Designing a nanobody against a STAS domain protein from Methylophaga

The target is a putative NTP binding protein with a STAS domain, from Methylophaga: MTVSLDDATQRLIVSDVLTFETVAQNLAQSEPLIAELTTINVDLENVEHSDSAGLALLIQWLRMAKQQDKAIYFSNLPTQMQAMAKASGLETLLPQESL

The starting binder is a nanobody: QVQLVESGGGSVQAGGSLRLSCAASGVISSFYAVGWFRQAPGKQREFVAAIFPSVDFTYYADSVKGRFTITRDNAKNTMYLQMDSLKPEDTAVYYCNAQEVRGGGSVDSYWGQGTQVTVSS

Both chains are numbered sequentially, with no antibody numbering scheme. Every structure and outcome here is a prediction, and none comes from measurement.

The site is mostly helical. The target's F20, on a loop, sits among the binder's A33, F37, F47, A50, F52 and Q99. The binder's CDR2 lies along the target helix running from S52 to R63, while CDR3 meets the target's A24, Q25 and A28. Each variant is made from the current lead, the best design so far, and compared with it.

The S54E variant shows better predicted binding. The binder's S54, in CDR2, makes a hydrogen bond to the target's Q60 and a backbone hydrogen bond to its R63. Glutamate keeps both, lies against the arginine and forms a salt bridge with it. Adding a complementary charge without giving up the existing bonds probably explains the gain. This variant becomes the current lead.

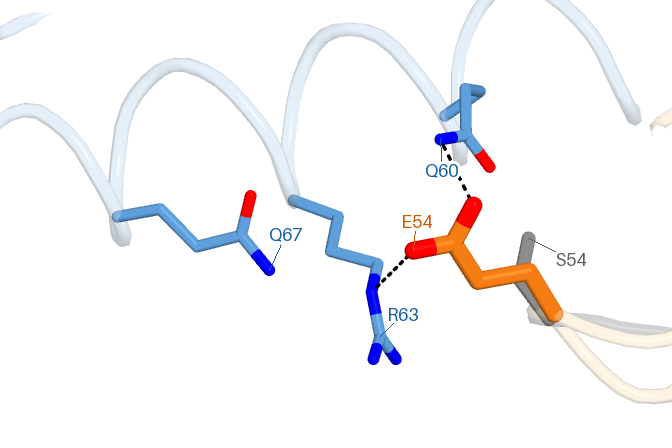
S54E beside the target's Q60, R63 and Q67, with the old side chain in gray, the new one in orange and target residues in blue. The close-ups each come from a single predicted structure, whose polar contacts are dashed; the description keeps to bonds found in a majority of the models.

The variant with Y59R and S106T is set against the current lead, and its predicted binding is far inferior. The binder's Y59, in CDR2, hydrogen bonds to the backbone of the target's F20 and rests against F20, D51, S52 and A53. Its S106, in CDR3, only grazes the target's A28. The variant has no reliable modelled placement, so its contacts cannot be read. A long, charged arginine may fit poorly here despite the nearby aspartate, but the two substitutions cannot be separated.

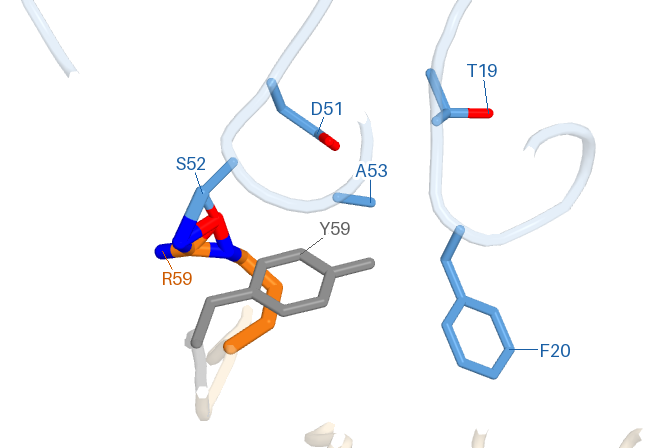
Y59R with the target's F20, D51, S52 and A53.

Compared with the current lead, the binder carrying G35Y and F52G shows a large loss of predicted affinity. The binder's G35, in CDR1, lies just within reach of the target's F20, and its F52, in CDR2, covers the target's V23, A53 and A56. No dependable complex emerges. Glycine removes a broad hydrophobic surface at 52, while tyrosine could crowd the space around F20, and either might be enough.

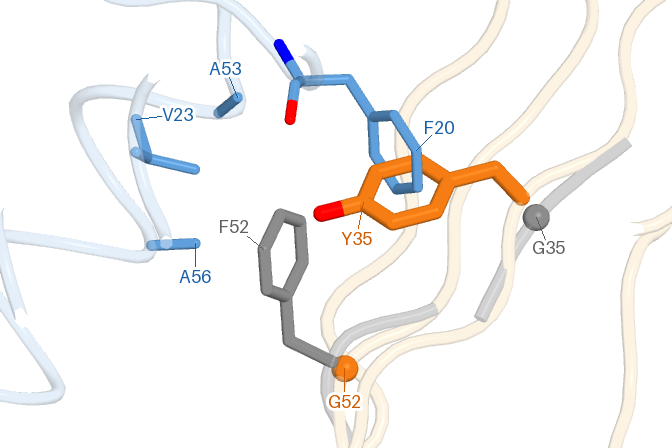
F52G and G35Y laid onto the earlier design's pose, with the target's F20, V23, A53 and A56.

The variant with Y59N and N97I shows better predicted binding. At binder position 59, asparagine gives up the tyrosine's contacts with the target's F20 and D51, but hydrogen bonds to S52 and stays against A53. At the base of CDR3, N97 hardly reaches the target's F20, whereas isoleucine sits against the ring. A short polar group beside a serine and a hydrocarbon beside a phenylalanine are both sensible matches, though neither can take sole credit. Both substitutions pass into the current lead.

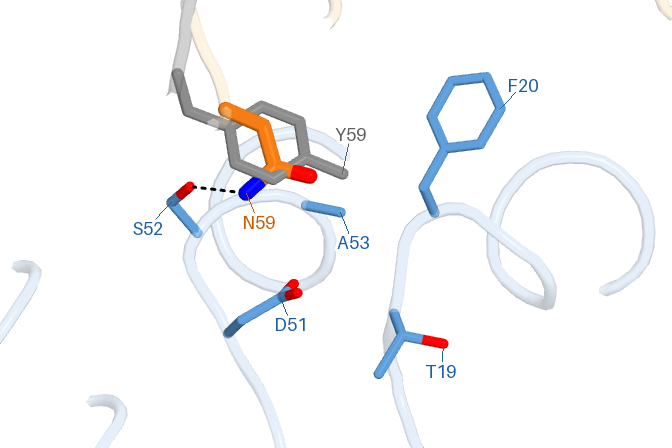
Y59N with the target's F20, D51, S52 and A53.

Set against the current lead, the variant with Y32F and N59Y is predicted to bind far less well. The binder's Y32, in CDR1, lies against the target's V23, A24, L27 and Q60, and phenylalanine removes only its hydroxyl. N59Y replaces the asparagine bonded to the target's S52 with the original tyrosine. The variant cannot be placed with confidence. Earlier leads accommodated that tyrosine, so any harm it does probably depends on the other substitutions present.

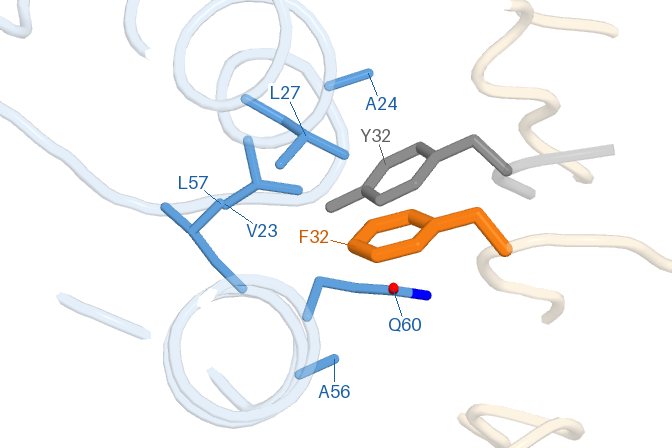
Y32F with the target's V23, A24, L27 and Q60.

Compared with the current lead, the binder carrying G105S shows essentially no change in predicted affinity. The binder's G105, in CDR3, makes a backbone hydrogen bond to the target's Q25. Serine loses that bond and only brushes Q25, A28, Q29 and P32, which suggests that little depends on this edge of the interface. The lead keeps its glycine.

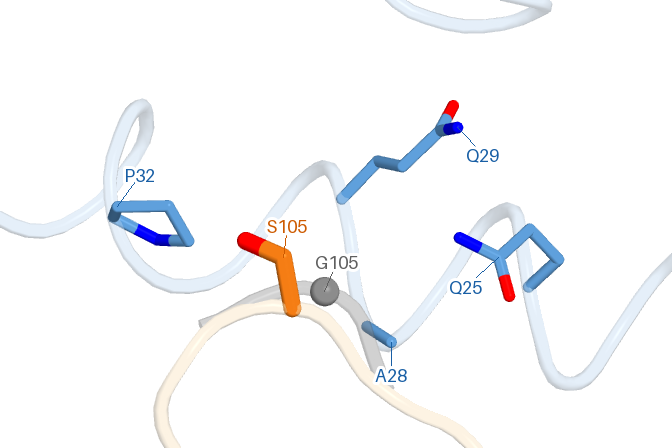
G105S with the target's Q25, A28, Q29 and P32.

The variant with F52G and F57I shows much poorer predicted binding. In the lead, the binder's F52 touches the target's F20, V23, A53 and A56, while its F57, also in CDR2, meets the target's L55, A56 and L90. With both rings gone, no convincing binding arrangement is found. F52G has now appeared in two such variants, which casts suspicion on it and leaves the effect of F57I open.

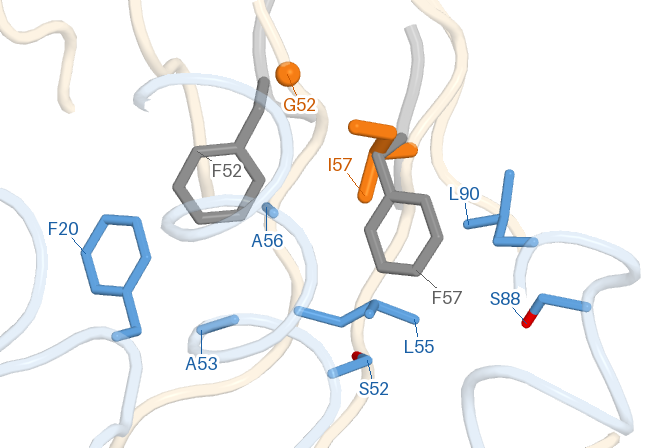
F57I and F52G laid onto the earlier design's pose, with the target's F20, A53, L55, A56 and L90.

The Y32F variant is set against the current lead, and its predicted binding is about the same. Phenylalanine keeps the contacts with the target's V23, A24, L27 and Q60, although elsewhere the binder's I97 slips away from the target's F20. The hydroxyl appears dispensable, so the earlier loss with Y32F and N59Y probably came from N59Y or from the pairing. The lead is unchanged.

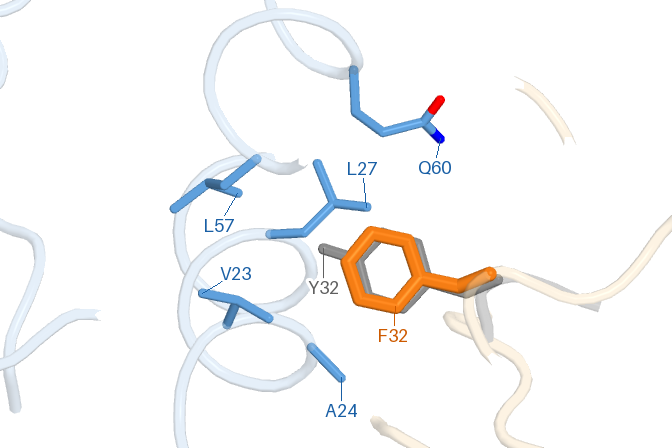
Y32F with the target's V23, A24, L27, L57 and Q60.

Compared with the current lead, the binder carrying F52I shows a large loss of predicted affinity. This single substitution removes the ring that spans the target's F20, V23, A53 and A56, and the model no longer settles on a trustworthy complex. Isoleucine is hydrophobic too, but it is smaller and branches close to the backbone. Together with the glycine variants, this suggests that the position needs the reach and flat face of an aromatic ring.

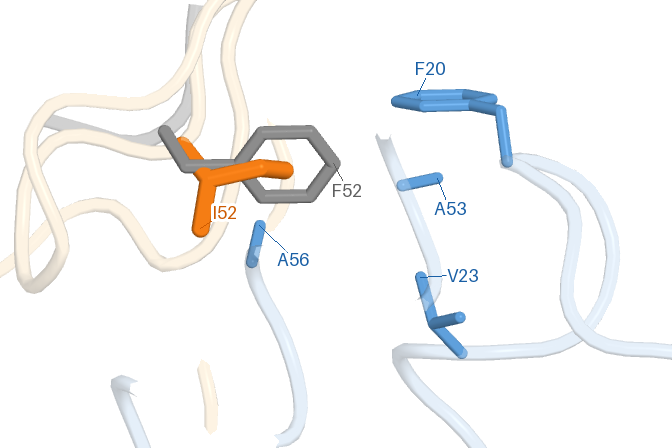
F52I laid onto the earlier design's pose, with the target's F20, V23, A53 and A56.

The variant with T58Q and V107K shows poorer predicted binding. In the binder's CDR2, position 58 goes from a faint contact with the target's S52 to a backbone hydrogen bond with it. In CDR3, lysine lies against the target's A24 and Q25, just as valine did. These contacts do not explain the decline. A flexible, charged side chain may suit that patch less than a compact valine, but T58Q could also be responsible.

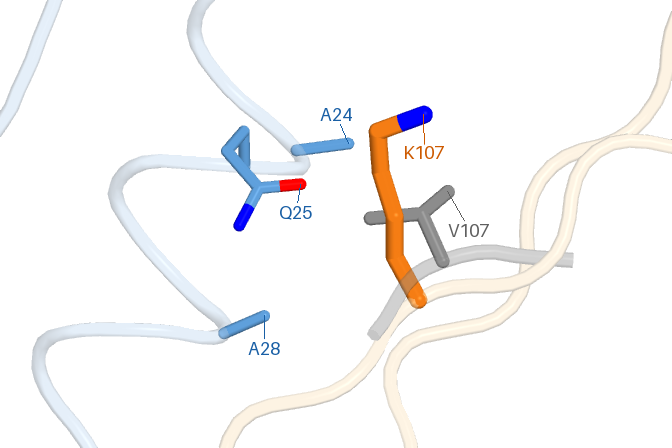
V107K with the target's A24, Q25 and A28.

Set against the current lead, the I97F variant is predicted to bind less well. Both isoleucine and phenylalanine at this binder position touch the target's F20, so the contact alone gives no reason for the difference. F20 is already surrounded by binder side chains, and another ring may be too bulky for the remaining space. Isoleucine stays.

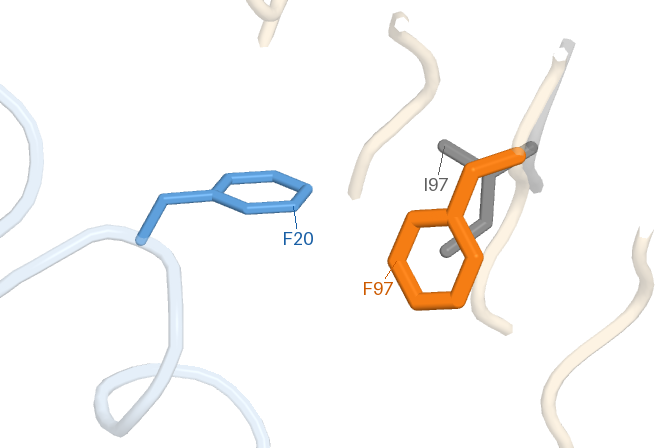
I97F beside the target's F20.

Compared with the current lead, the binder carrying V101P and V107G shows a large loss of predicted affinity. These CDR3 valines lie along one target helix, V101 against its A24, L27 and A28, and V107 against its A24 and Q25. The variant's position on the target is too uncertain to interpret. Proline restricts the backbone, while glycine loosens it and removes a side chain, so either could disturb how the loop meets the helix.

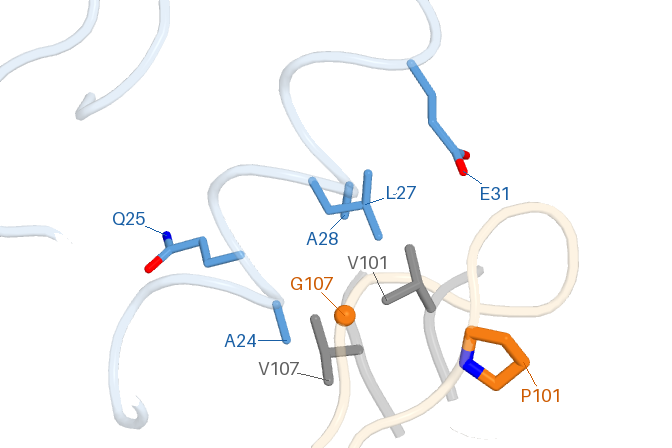
V101P and V107G with the target's A24, Q25, L27, A28 and E31.

The variant with F57Y and V101M shows much poorer predicted binding. F57Y adds a hydroxyl to the binder ring that meets the target's L55, A56 and L90. V101M puts a longer, more flexible side chain against the target's A24, L27 and A28. No reliable complex is obtained. A polar group among leucines could be costly, as could extra length against a close-lying helix, and this pair does not distinguish the two.

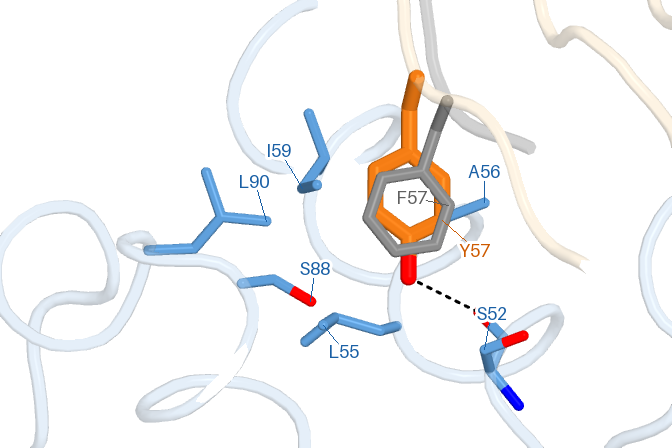
F57Y with the target's L55, A56, I59 and L90.

The variant with V34I and F57I is set against the current lead, and its predicted binding is far superior. Binder position 34, in CDR1, has no lasting target contact as either valine or isoleucine. At 57, isoleucine keeps the target's L55 and A56, loses L90 and picks up S52. Elsewhere, the binder's I97 loses touch with the target's F20.

A branched aliphatic side chain may fit this stretch of helix better than a ring, and I34 may help from inside the nanobody fold, but their contributions are not isolated. The result does suggest that F52G drove the loss when it was paired with F57I. The current lead now takes on both V34I and F57I.

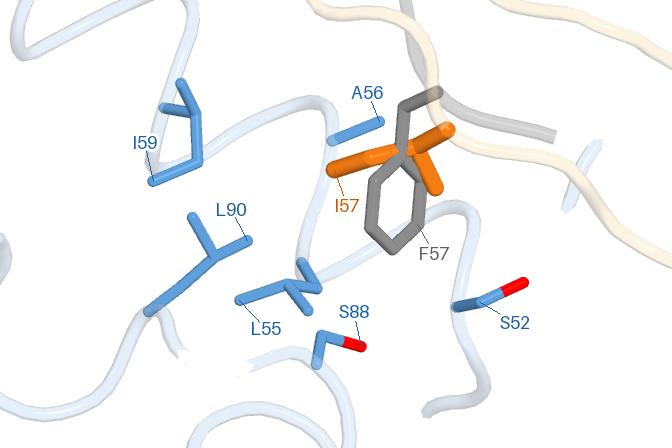
F57I with the target's S52, L55, A56 and L90.

Compared with the current lead, the binder carrying Y32L and V55I shows a large loss of predicted affinity. The binder's Y32 now covers the target's V23, A24 and L27, and its V55, in CDR2, sits against the target's A56 and I59. Both replacements are hydrophobic, yet the variant finds no credible placement. Since phenylalanine was tolerated at 32, the ring may matter there, although the extra carbon at 55 could instead crowd the helix.

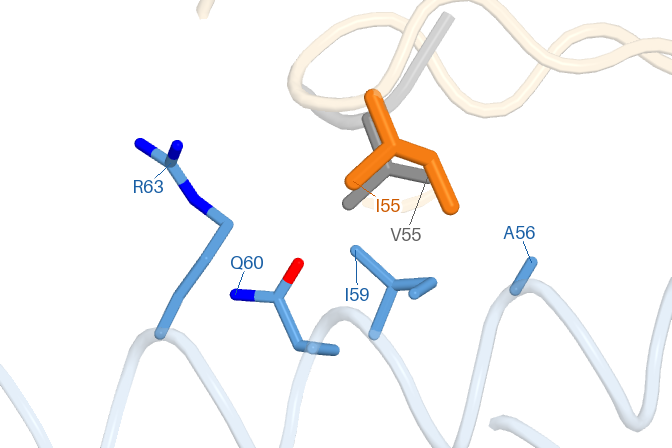
V55I laid onto the earlier design's pose, with the target's A56, I59, Q60 and R63.

The variant with A33G and G105S shows essentially unchanged predicted binding. Removing the methyl group of the binder's A33, in CDR1, leaves only a slight contact with the target's F20. G105 only skims the target's Q25 and A28 in this lead, whereas serine makes a backbone hydrogen bond to Q25, bonds to the backbone of A28 and touches Q29. The binder's Y32, F37 and I97 also gain contacts with the target's Q60, E21 and F20, respectively. The gains may offset the lost methyl, or may simply be worth little. Neither substitution is kept.

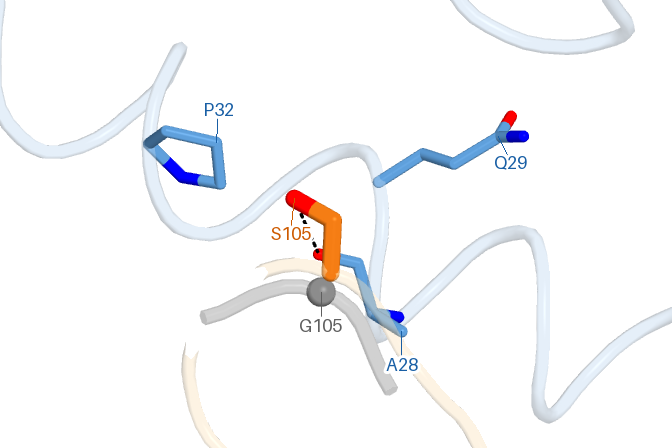
G105S with the target's A28, Q29 and P32.

Set against this newer lead, the Y32F variant is again about equal in predicted binding. Phenylalanine covers the target's V23, A24 and L27 as tyrosine does, and the binder's I97 regains the target's F20. That contact has now both come and gone with little effect, so it seems marginal. The lead retains tyrosine.

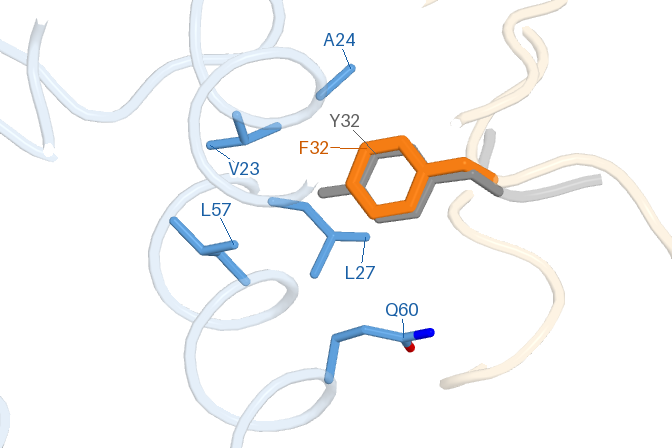
Y32F with the target's V23, A24, L27, L57 and Q60.

The best design overall carries V34I, S54E, F57I, Y59N and N97I. It has a confidently modelled interface and is predicted to bind far better than the starting nanobody.

Its sequence is: QVQLVESGGGSVQAGGSLRLSCAASGVISSFYAIGWFRQAPGKQREFVAAIFPEVDITNYADSVKGRFTITRDNAKNTMYLQMDSLKPEDTAVYYCIAQEVRGGGSVDSYWGQGTQVTVSS

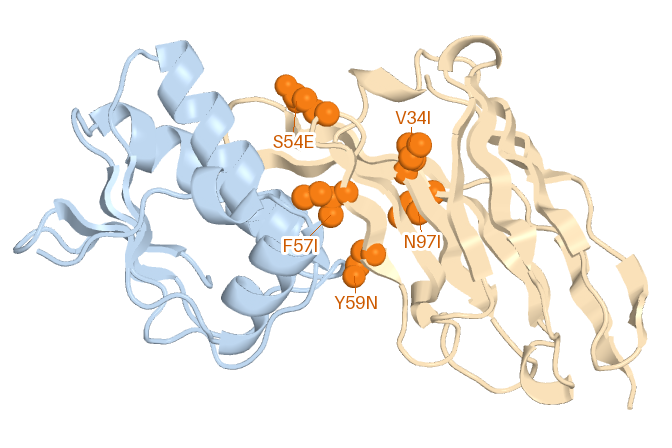
The whole final complex, with the target in pale blue, the binder in pale orange and the side chains that differ from the start as orange spheres.

The predictions favor a binder that encloses the target's F20 and fits closely along the neighboring helices. Binder residues A33, F37, F47, A50, F52 and Q99 surround that ring, and F52, which also reaches the target's V23, A53 and A56, has the clearest case for staying aromatic. Position 32 accepts tyrosine or phenylalanine over the target's V23, A24 and L27. Compact aliphatic side chains serve at 55, 57, 101 and 107, with isoleucine at 57 favored in the company of I34, though the evidence at all these positions comes from paired substitutions.

For the polar contacts, the predictions favor glutamate at binder position 54, facing the target's Q60 and R63. They also favor asparagine at 59, introduced alongside I97, which in the final model hydrogen bonds to the target's D51 and S52. Serine at 105 offers no computed advantage. The changes to avoid are shrinking F52 and putting phenylalanine at 97, and, less certainly, placing a large side chain at 59, removing the ring at 32 or replacing the CDR3 valines.